# Shaping a Minibinder Against a Nudix Hydrolase Domain

The starting design is a minibinder of three helices, docked against a Nudix hydrolase domain-containing protein from Ammoniphilus. All structures and binding effects described here are predicted, not measured.

Target: MAEKIVQENPDQHIYLTFSPDLFSERPDHVLVIPIYEGKLLFTCHSERGWELPGGKIEPGETASQATIRETWEETGATILAPKQIGEYRVESNEQVGFIKAIYLAKVVSIGPRPKGFETDDAALFGLDINTNQPQFSPYMKDIVFASIQKKLGTEIQLPT

Starting binder: MSRAELEELLRKGLRLEHSMTRARRSGTPTDEAIESFYRVVMRLIDEAQERGELSEEEQLVLAAFIQLLFQLEAQRRARRRRRRRRRAQ

Predicted starting complex, target first:
């Protein structure tokens, strides 16, 4: 039930929790863990590389609706009934961090990826993918993704 | 919502989905038609979230509705982005 505080470098801290009692009522962003047949669905951001889908919750949108929209926009996949499993924020000495809600979701179907968004591709990776390779987004190389992988491997029932 | 109400909402969604598909073949669906479909789809998403008892077949039907809705919304956003750039003139 503890919030982790991890210093990634001298001026950056990550606050991470998987305890529902600590989740904020009004997160700013979503990070989505889309599961298809036991694998992770990633998007390839045009500048950052391979990463989990996510983005800002828009005015009038619930966090669940944002996860569904962001997953479709970035991968062409459709998820249903996303469940919040975690929350984090990244703060620097110069900036207040956005609250990012972490959602686990079953991919129900994968359609064509839509055009006009900032992502170039989508692909399935194993739950144990090593993201410390150059083609992966820096966002997949911090303690947040590593902690998600550990949770998926030991404590969280994957959607079927 | 009750099982009967859910089934009626799904049937309404199917009728609207069929209408959207026809309209796309001959042009662009009206904003009113898209908004009607949006309301049905969002209600179904909320039902799936709150109660979680859609069958596998019903989940596939809802997924198809979501894909169509988001395709239509993405097309509308592309046109609106072009209009926003005109204020920089």

The binder's second helix rests Met42 and Ile45 on target Gln65 and Ile68. Its third helix lays Phe70 against target Ile68, Arg69 and Trp72, while Leu62, Ala63 and Ile66 cover a patch formed by target Thr78, Leu80 and Val108. Each design adds replacements to the incumbent, the best binder so far, and is compared with it.

## Design 1

Q: True or false: Tyr38His + Gln49Glu strengthens predicted binding.

A: True; predicted binding improves, and this becomes the incumbent. In the binder's loop, Glu49 trades glutamine's contacts with target Ala81 and Pro82 for a hydrogen bond to target Ser64. Carboxylates accept such bonds well, though His38, which makes no steady contact, could also contribute.

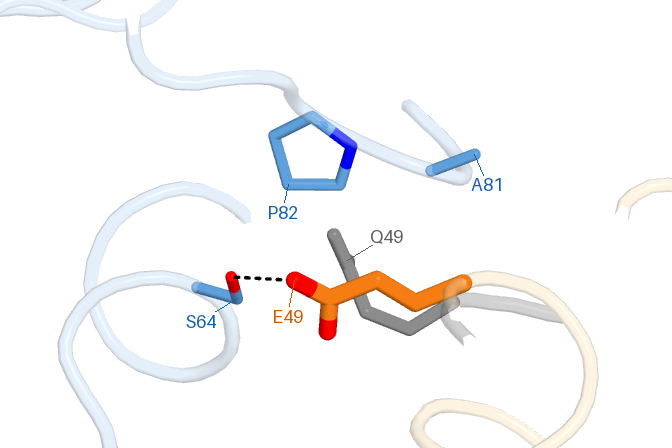
Gln49Glu near target Ser64, Ala81 and Pro82, with the old side chain gray, the new orange and the target blue. Only one of the repeated predictions is pictured each time, with dashes for its possible hydrogen bonds; a bond that most other predictions lack is treated as absent in the text.

## Design 2

Q: Would Glu49Tyr + Gln67Val + Phe70Val be expected to mature affinity?

A: No, predicted affinity erodes sharply, and no reliable pose emerges. Valine cannot reproduce Gln67's hydrogen bonds to target Thr78 and Ser109, and offers less packing surface than Phe70. The individual effects cannot be separated.

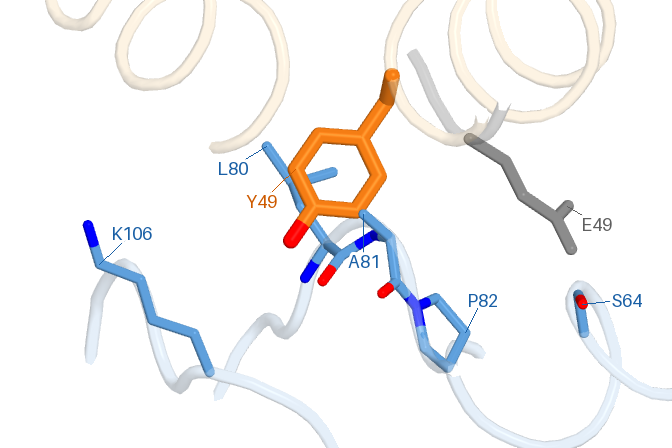
Glu49Tyr, overlaid on the earlier pose, near target Ser64, Ala81 and Pro82.

## Design 3

Q: Can Asp46Leu + Leu62Phe + Phe70Trp be regarded as beneficial for modelled engagement?

A: No, it is modelled as highly detrimental, with uncertain docking. Leucine cannot keep Asp46's hydrogen bond to target Gln65, and the larger rings may crowd the interface around target Leu80 and Trp72.

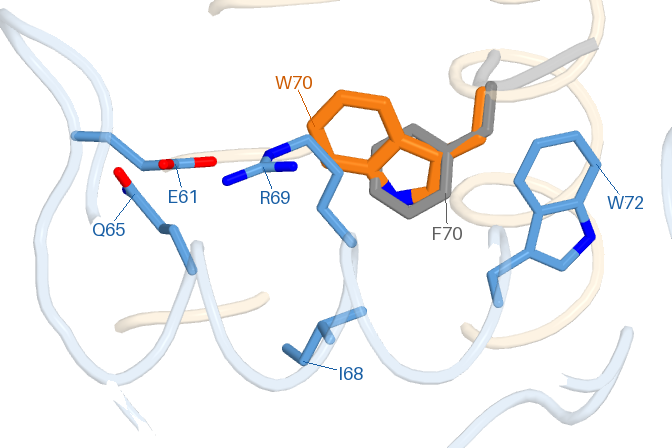
Phe70Trp near target Ile68, Arg69 and Trp72.

## Design 4

Q: True or false: Asp46Glu + Phe70Tyr tightens computed binding.

A: False; computed binding is essentially unchanged. Tyr70 preserves the ring's packing on target Ile68, Arg69 and Trp72. Glu46 loses the bond to target Gln65, suggesting that it is dispensable here.

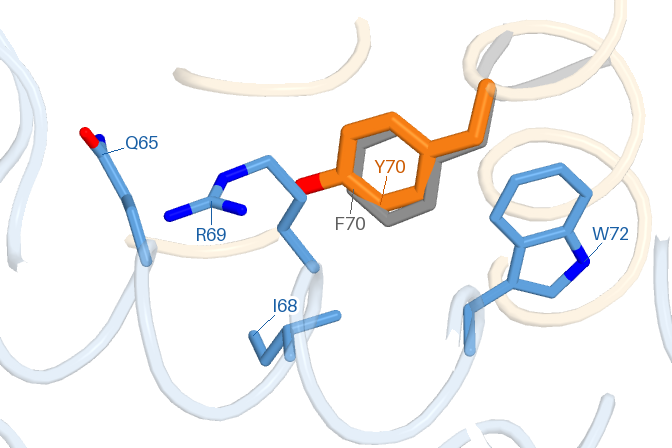
Phe70Tyr beside target Ile68, Arg69 and Trp72.

## Design 5

Q: Would Asp46Thr + Glu49Ile + Ala74Gly count as affinity-maturing in the prediction?

A: No, predicted affinity falls steeply. Thr46 only grazes target Gln65, and Ile49 swaps the bond to target Ser64 for packing on target Pro82. Gly74 gives up light contact with target Trp72 and Phe117, and may loosen the third helix.

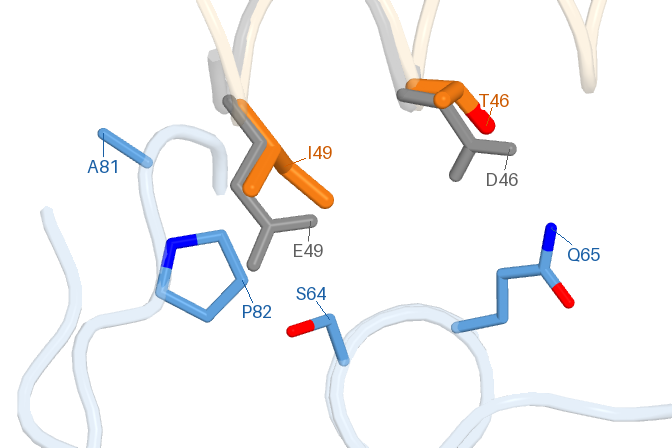
Glu49Ile and Asp46Thr near target Ser64, Gln65 and Pro82.

## Design 6

Q: Is Leu60Ala + Ile66Met predicted to benefit engagement?

A: No, the prediction is strongly detrimental. Met66 keeps target Thr78 but leaves Ile68 for Leu80, while Ala60 no longer brushes target Val108. Binder Met42 and Ala63 lose packing and Gln67 rearranges its bonds, suggesting a shifted fit.

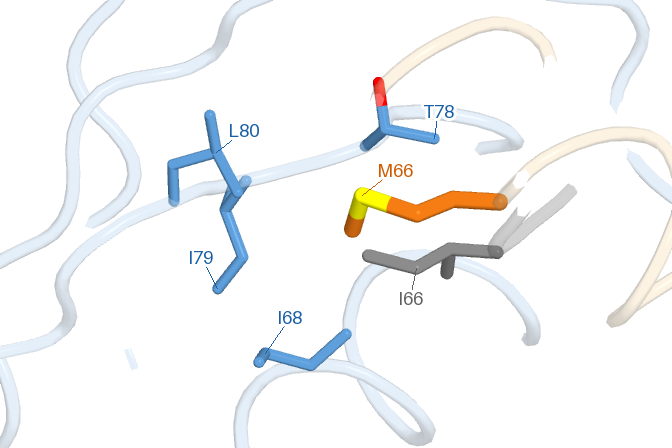
Ile66Met among target Ile68, Thr78 and Leu80.

## Design 7

Q: True or false: Gln59Pro + Phe70Leu strengthens modelled binding.

A: False; modelled binding weakens. Leu70 retains target Arg69 and Trp72, but both it and binder Ile66 lose target Ile68. Pro59 only skims target Leu80, where glutamine packs.

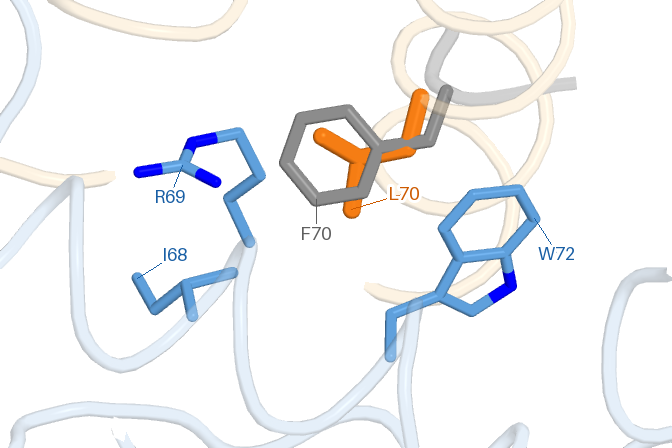
Phe70Leu near target Ile68, Arg69 and Trp72.

## Design 8

Q: Would Ala63Ile + Ile66Arg + Gln71Ile mature computed affinity?

A: No, computed affinity drops greatly, leaving no dependable pose. Isoleucine may overfill Ala63's space against target Thr78 and Val108, and Arg66 probably brings charge into a largely nonpolar contact. Ile71's effect beside target Trp72 is unknown.

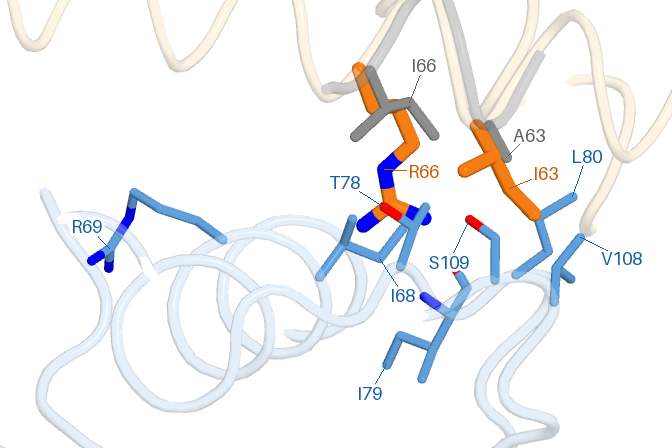
Ala63Ile and Ile66Arg, overlaid on the earlier pose, near target Ile68, Thr78 and Val108.

## Design 9

Q: Can Glu49Asn + Gln67Leu be expected to help engagement?

A: No, it is predicted to be very harmful. Asn49 keeps the bond to target Ser64 and adds packing on target Pro82. Suspicion therefore falls on Leu67, which forfeits the bonds to target Thr78 and Ser109. Binder Ala63 also slips off target Thr78.

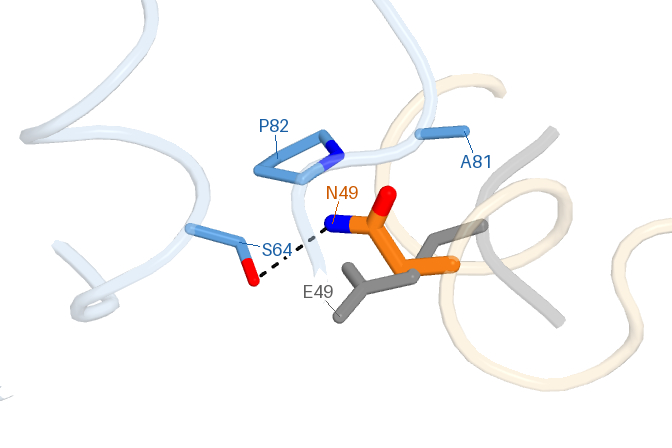
Glu49Asn near target Ser64, Ala81 and Pro82.

## Design 10

Q: True or false: Leu14Ala + Phe65Gln + Arg80Lys improves predicted binding.

A: True; predicted binding strengthens, making this the incumbent. None of these binder positions steadily touches the target, before or after. Binder Gln59 gains packing on target Val108, but the contacts do not otherwise explain the gain.

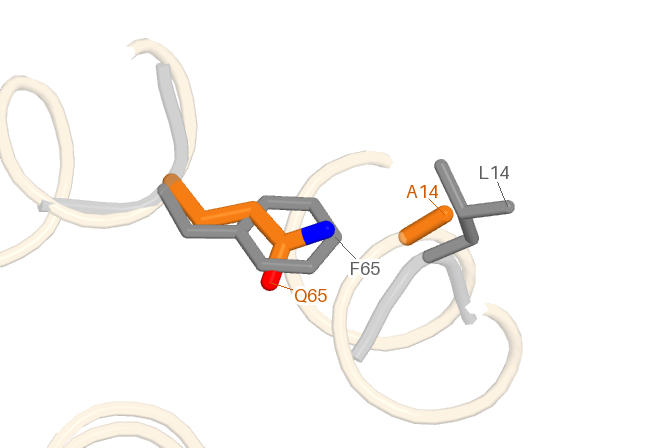
Leu14Ala and Phe65Gln, with no target residue close enough to draw.

## Design 11

Q: Would Ile45Ser + Leu60Phe + Phe70Leu be considered affinity-maturing when modelled?

A: No, modelled affinity erodes. Phe60 packs more fully on target Val108, but Ser45 and Leu70 both retreat from target Ile68, probably leaving it poorly covered. Hydrogen bonds to target Gln65 and Thr78 also disappear.

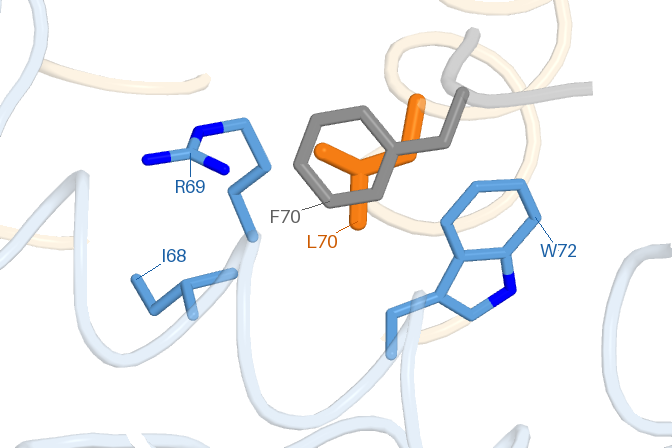
Phe70Leu beside target Ile68, Arg69 and Trp72.

## Design 12

Q: Is Ser26Glu + Glu35Ala + Arg76Gln beneficial for computed engagement?

A: No, it is computed to be inconsequential. Neither the old nor the new side chains make lasting target contact, which may explain why the altered charges are tolerated.

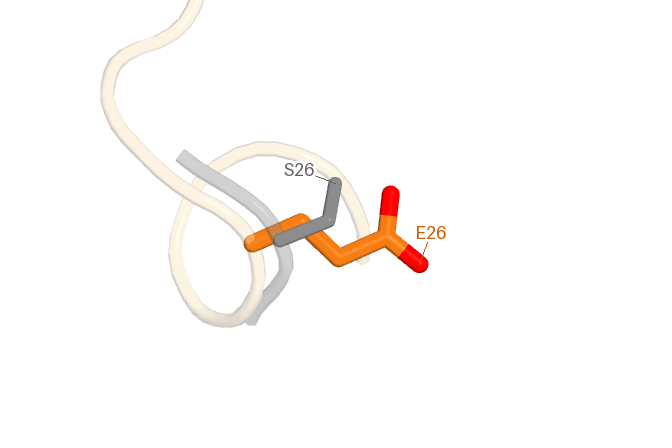
Ser26Glu, with no target residue within drawing range.

## Design 13

Q: True or false: Ala48Val + Gln67Arg + Gln71Glu is predicted to tighten binding.

A: False; predicted binding stays about level. Arg67 loses the bond to target Thr78 but keeps the one to target Ser109, so a long polar side chain seems adequate. Glu71 still packs on target Trp72, and Val48, like alanine, just brushes target Ala81.

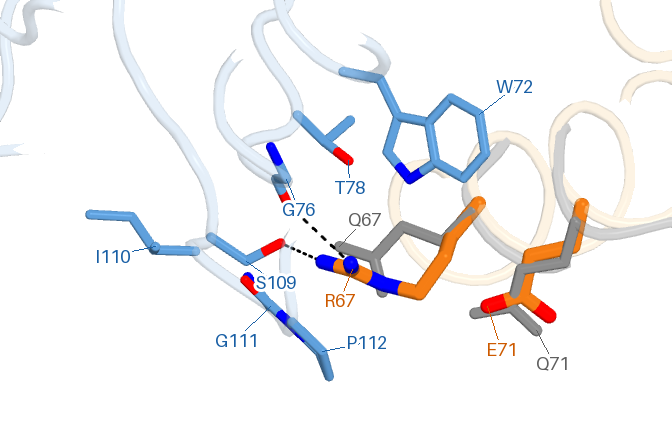
Gln67Arg and Gln71Glu near target Trp72, Thr78 and Ser109.

## Design 14

Q: Would Ala48Val + Arg51Ile + Ala64Ser be expected to mature affinity?

A: Yes, predicted affinity matures, and this becomes the incumbent. Where arginine makes no steady contact, Ile51 packs on target Leu80, Ala81 and Lys106. This nonpolar coverage is the likeliest cause, though it is not tested alone: Val48 still only grazes, and Ser64 stays clear of the target.

Binder Ile45 adds packing on target Ser64 and Gln65, and Asp46 bonds to target Thr62, while Glu49 releases target Ser64.

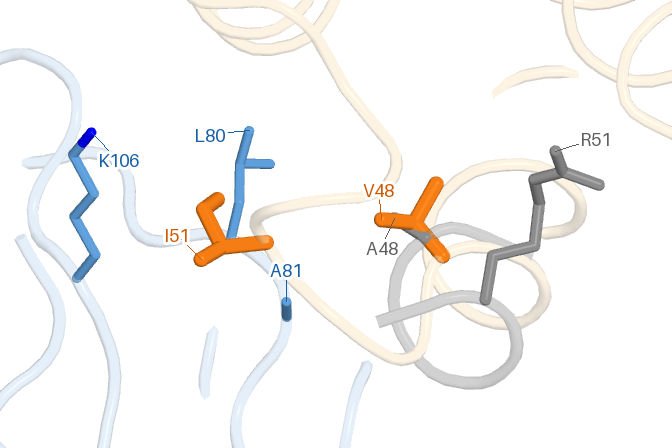
Arg51Ile and Ala48Val near target Leu80, Ala81 and Lys106, with the old binder overlaid on the new pose.

## Design 15

Q: Can Ile45Met + Glu50Leu be regarded as helping modelled engagement?

A: No, it is modelled as detrimental. Leu50 removes the loop's salt bridge to target Lys83, and Met45 keeps target Gln65 and Ile68 but loses Ser64. Gains elsewhere, including a bond from binder Met42's backbone to target Gln65, apparently do not compensate.

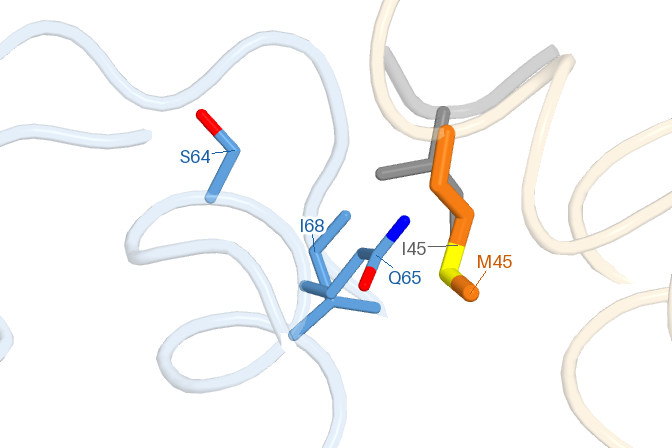
Ile45Met near target Ser64, Gln65 and Ile68.

## Design 16

Q: True or false: Asp46Ser + Glu50Pro + Ile66Ala strengthens computed binding.

A: False; computed binding is much weaker. Ser46 drops the bonds to target Thr62 and Gln65, and Pro50 loses the salt bridge. Ala66, probably too short, leaves target Ile68 and hardly reaches target Thr78.

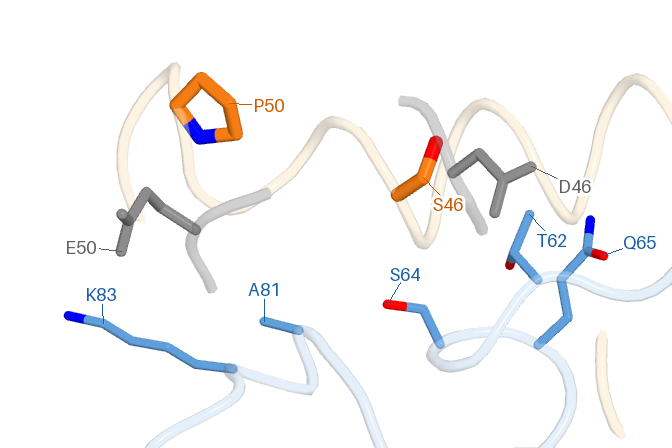
Asp46Ser and Glu50Pro near target Thr62, Gln65 and Lys83.

## Design 17

Q: Would Ile45Glu + Leu62Arg mature predicted affinity?

A: No, predicted affinity erodes severely. Glu45 keeps target Ile68 and bonds to the backbone of target Ala81, but leaves target Ser64 and Gln65. Arg62 still packs on target Leu80. Stripping water from charged groups beside these nonpolar residues is a plausible cost.

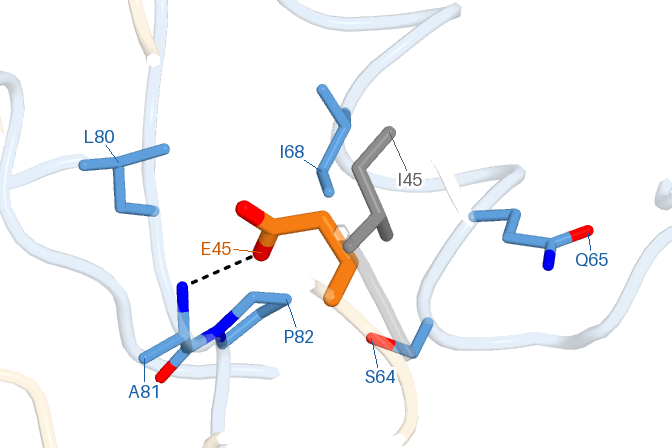
Ile45Glu among target Ser64, Gln65, Ile68 and Ala81.

## Design 18

Q: Is Asp46Asn + Glu50Gln + Phe70Gln expected to benefit engagement?

A: No, it is predicted to be detrimental. Asn46 loses its hold on target Thr62 and Gln65, and uncharged Gln50 cannot form the salt bridge. Gln70, like leucine, reaches target Arg69 and Trp72 but misses Ile68.

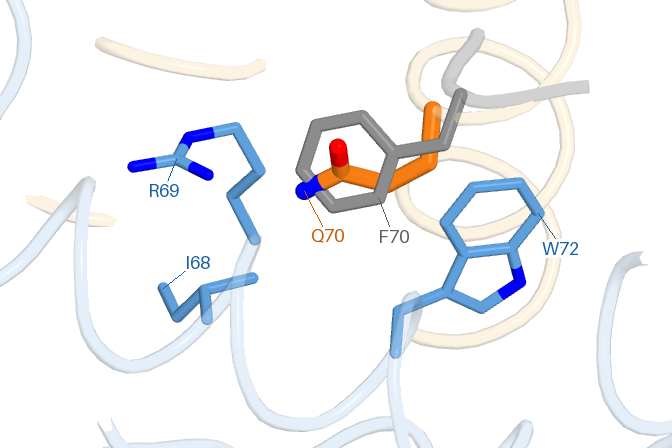
Phe70Gln near target Ile68, Arg69 and Trp72.

## What this target wants

Design 14, which carries forward the replacements of Designs 1 and 10, is best overall. It is predicted to bind far better than the start, with a confidently modelled interface.

Final binder: MSRAELEELLRKGARLEHSMTRARRSGTPTDEAIESFHRVVMRLIDEVEEIGELSEEEQLVLASQIQLLFQLEAQRRARKRRRRRRRAQ

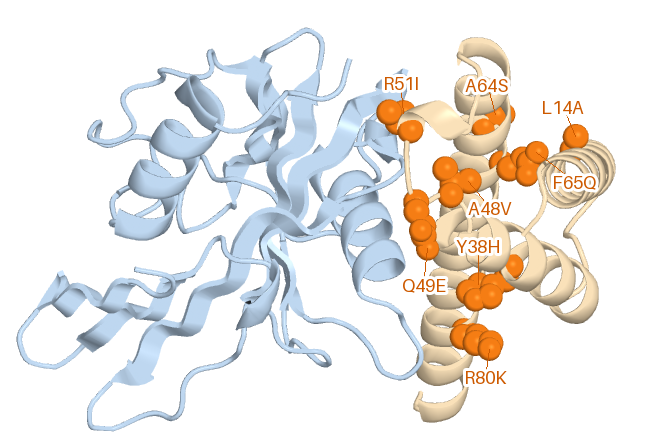
The final complex, with the target pale blue, the binder pale orange and side chains differing from the start as orange spheres.

Because replacements come in groups, preferences at single positions are inferences. The predictions favor a nonpolar center: binder Ile45 and Ile66 against target Ile68, Ile51 and Leu62 against target Leu80, and a small Ala63 against target Thr78 and Val108. Binder position 70 suits phenylalanine or tyrosine, spanning target Ile68, Arg69 and Trp72.

Around that center, they favor polar binder residues: Asp46 for target Thr62 and Gln65, Glu50 for target Lys83, Gln59 for target Lys106, and glutamine or arginine at 67 for target Ser109. Binder position 71 accepts glutamine or glutamate against target Trp72.

They disfavor charge at binder positions 45, 62 and 66, smaller side chains at 45, 66 and 70, and nonpolar ones at 50 and 67. Extra bulk at 62, 63 or 70 is also suspect, apart from tyrosine's hydroxyl at 70.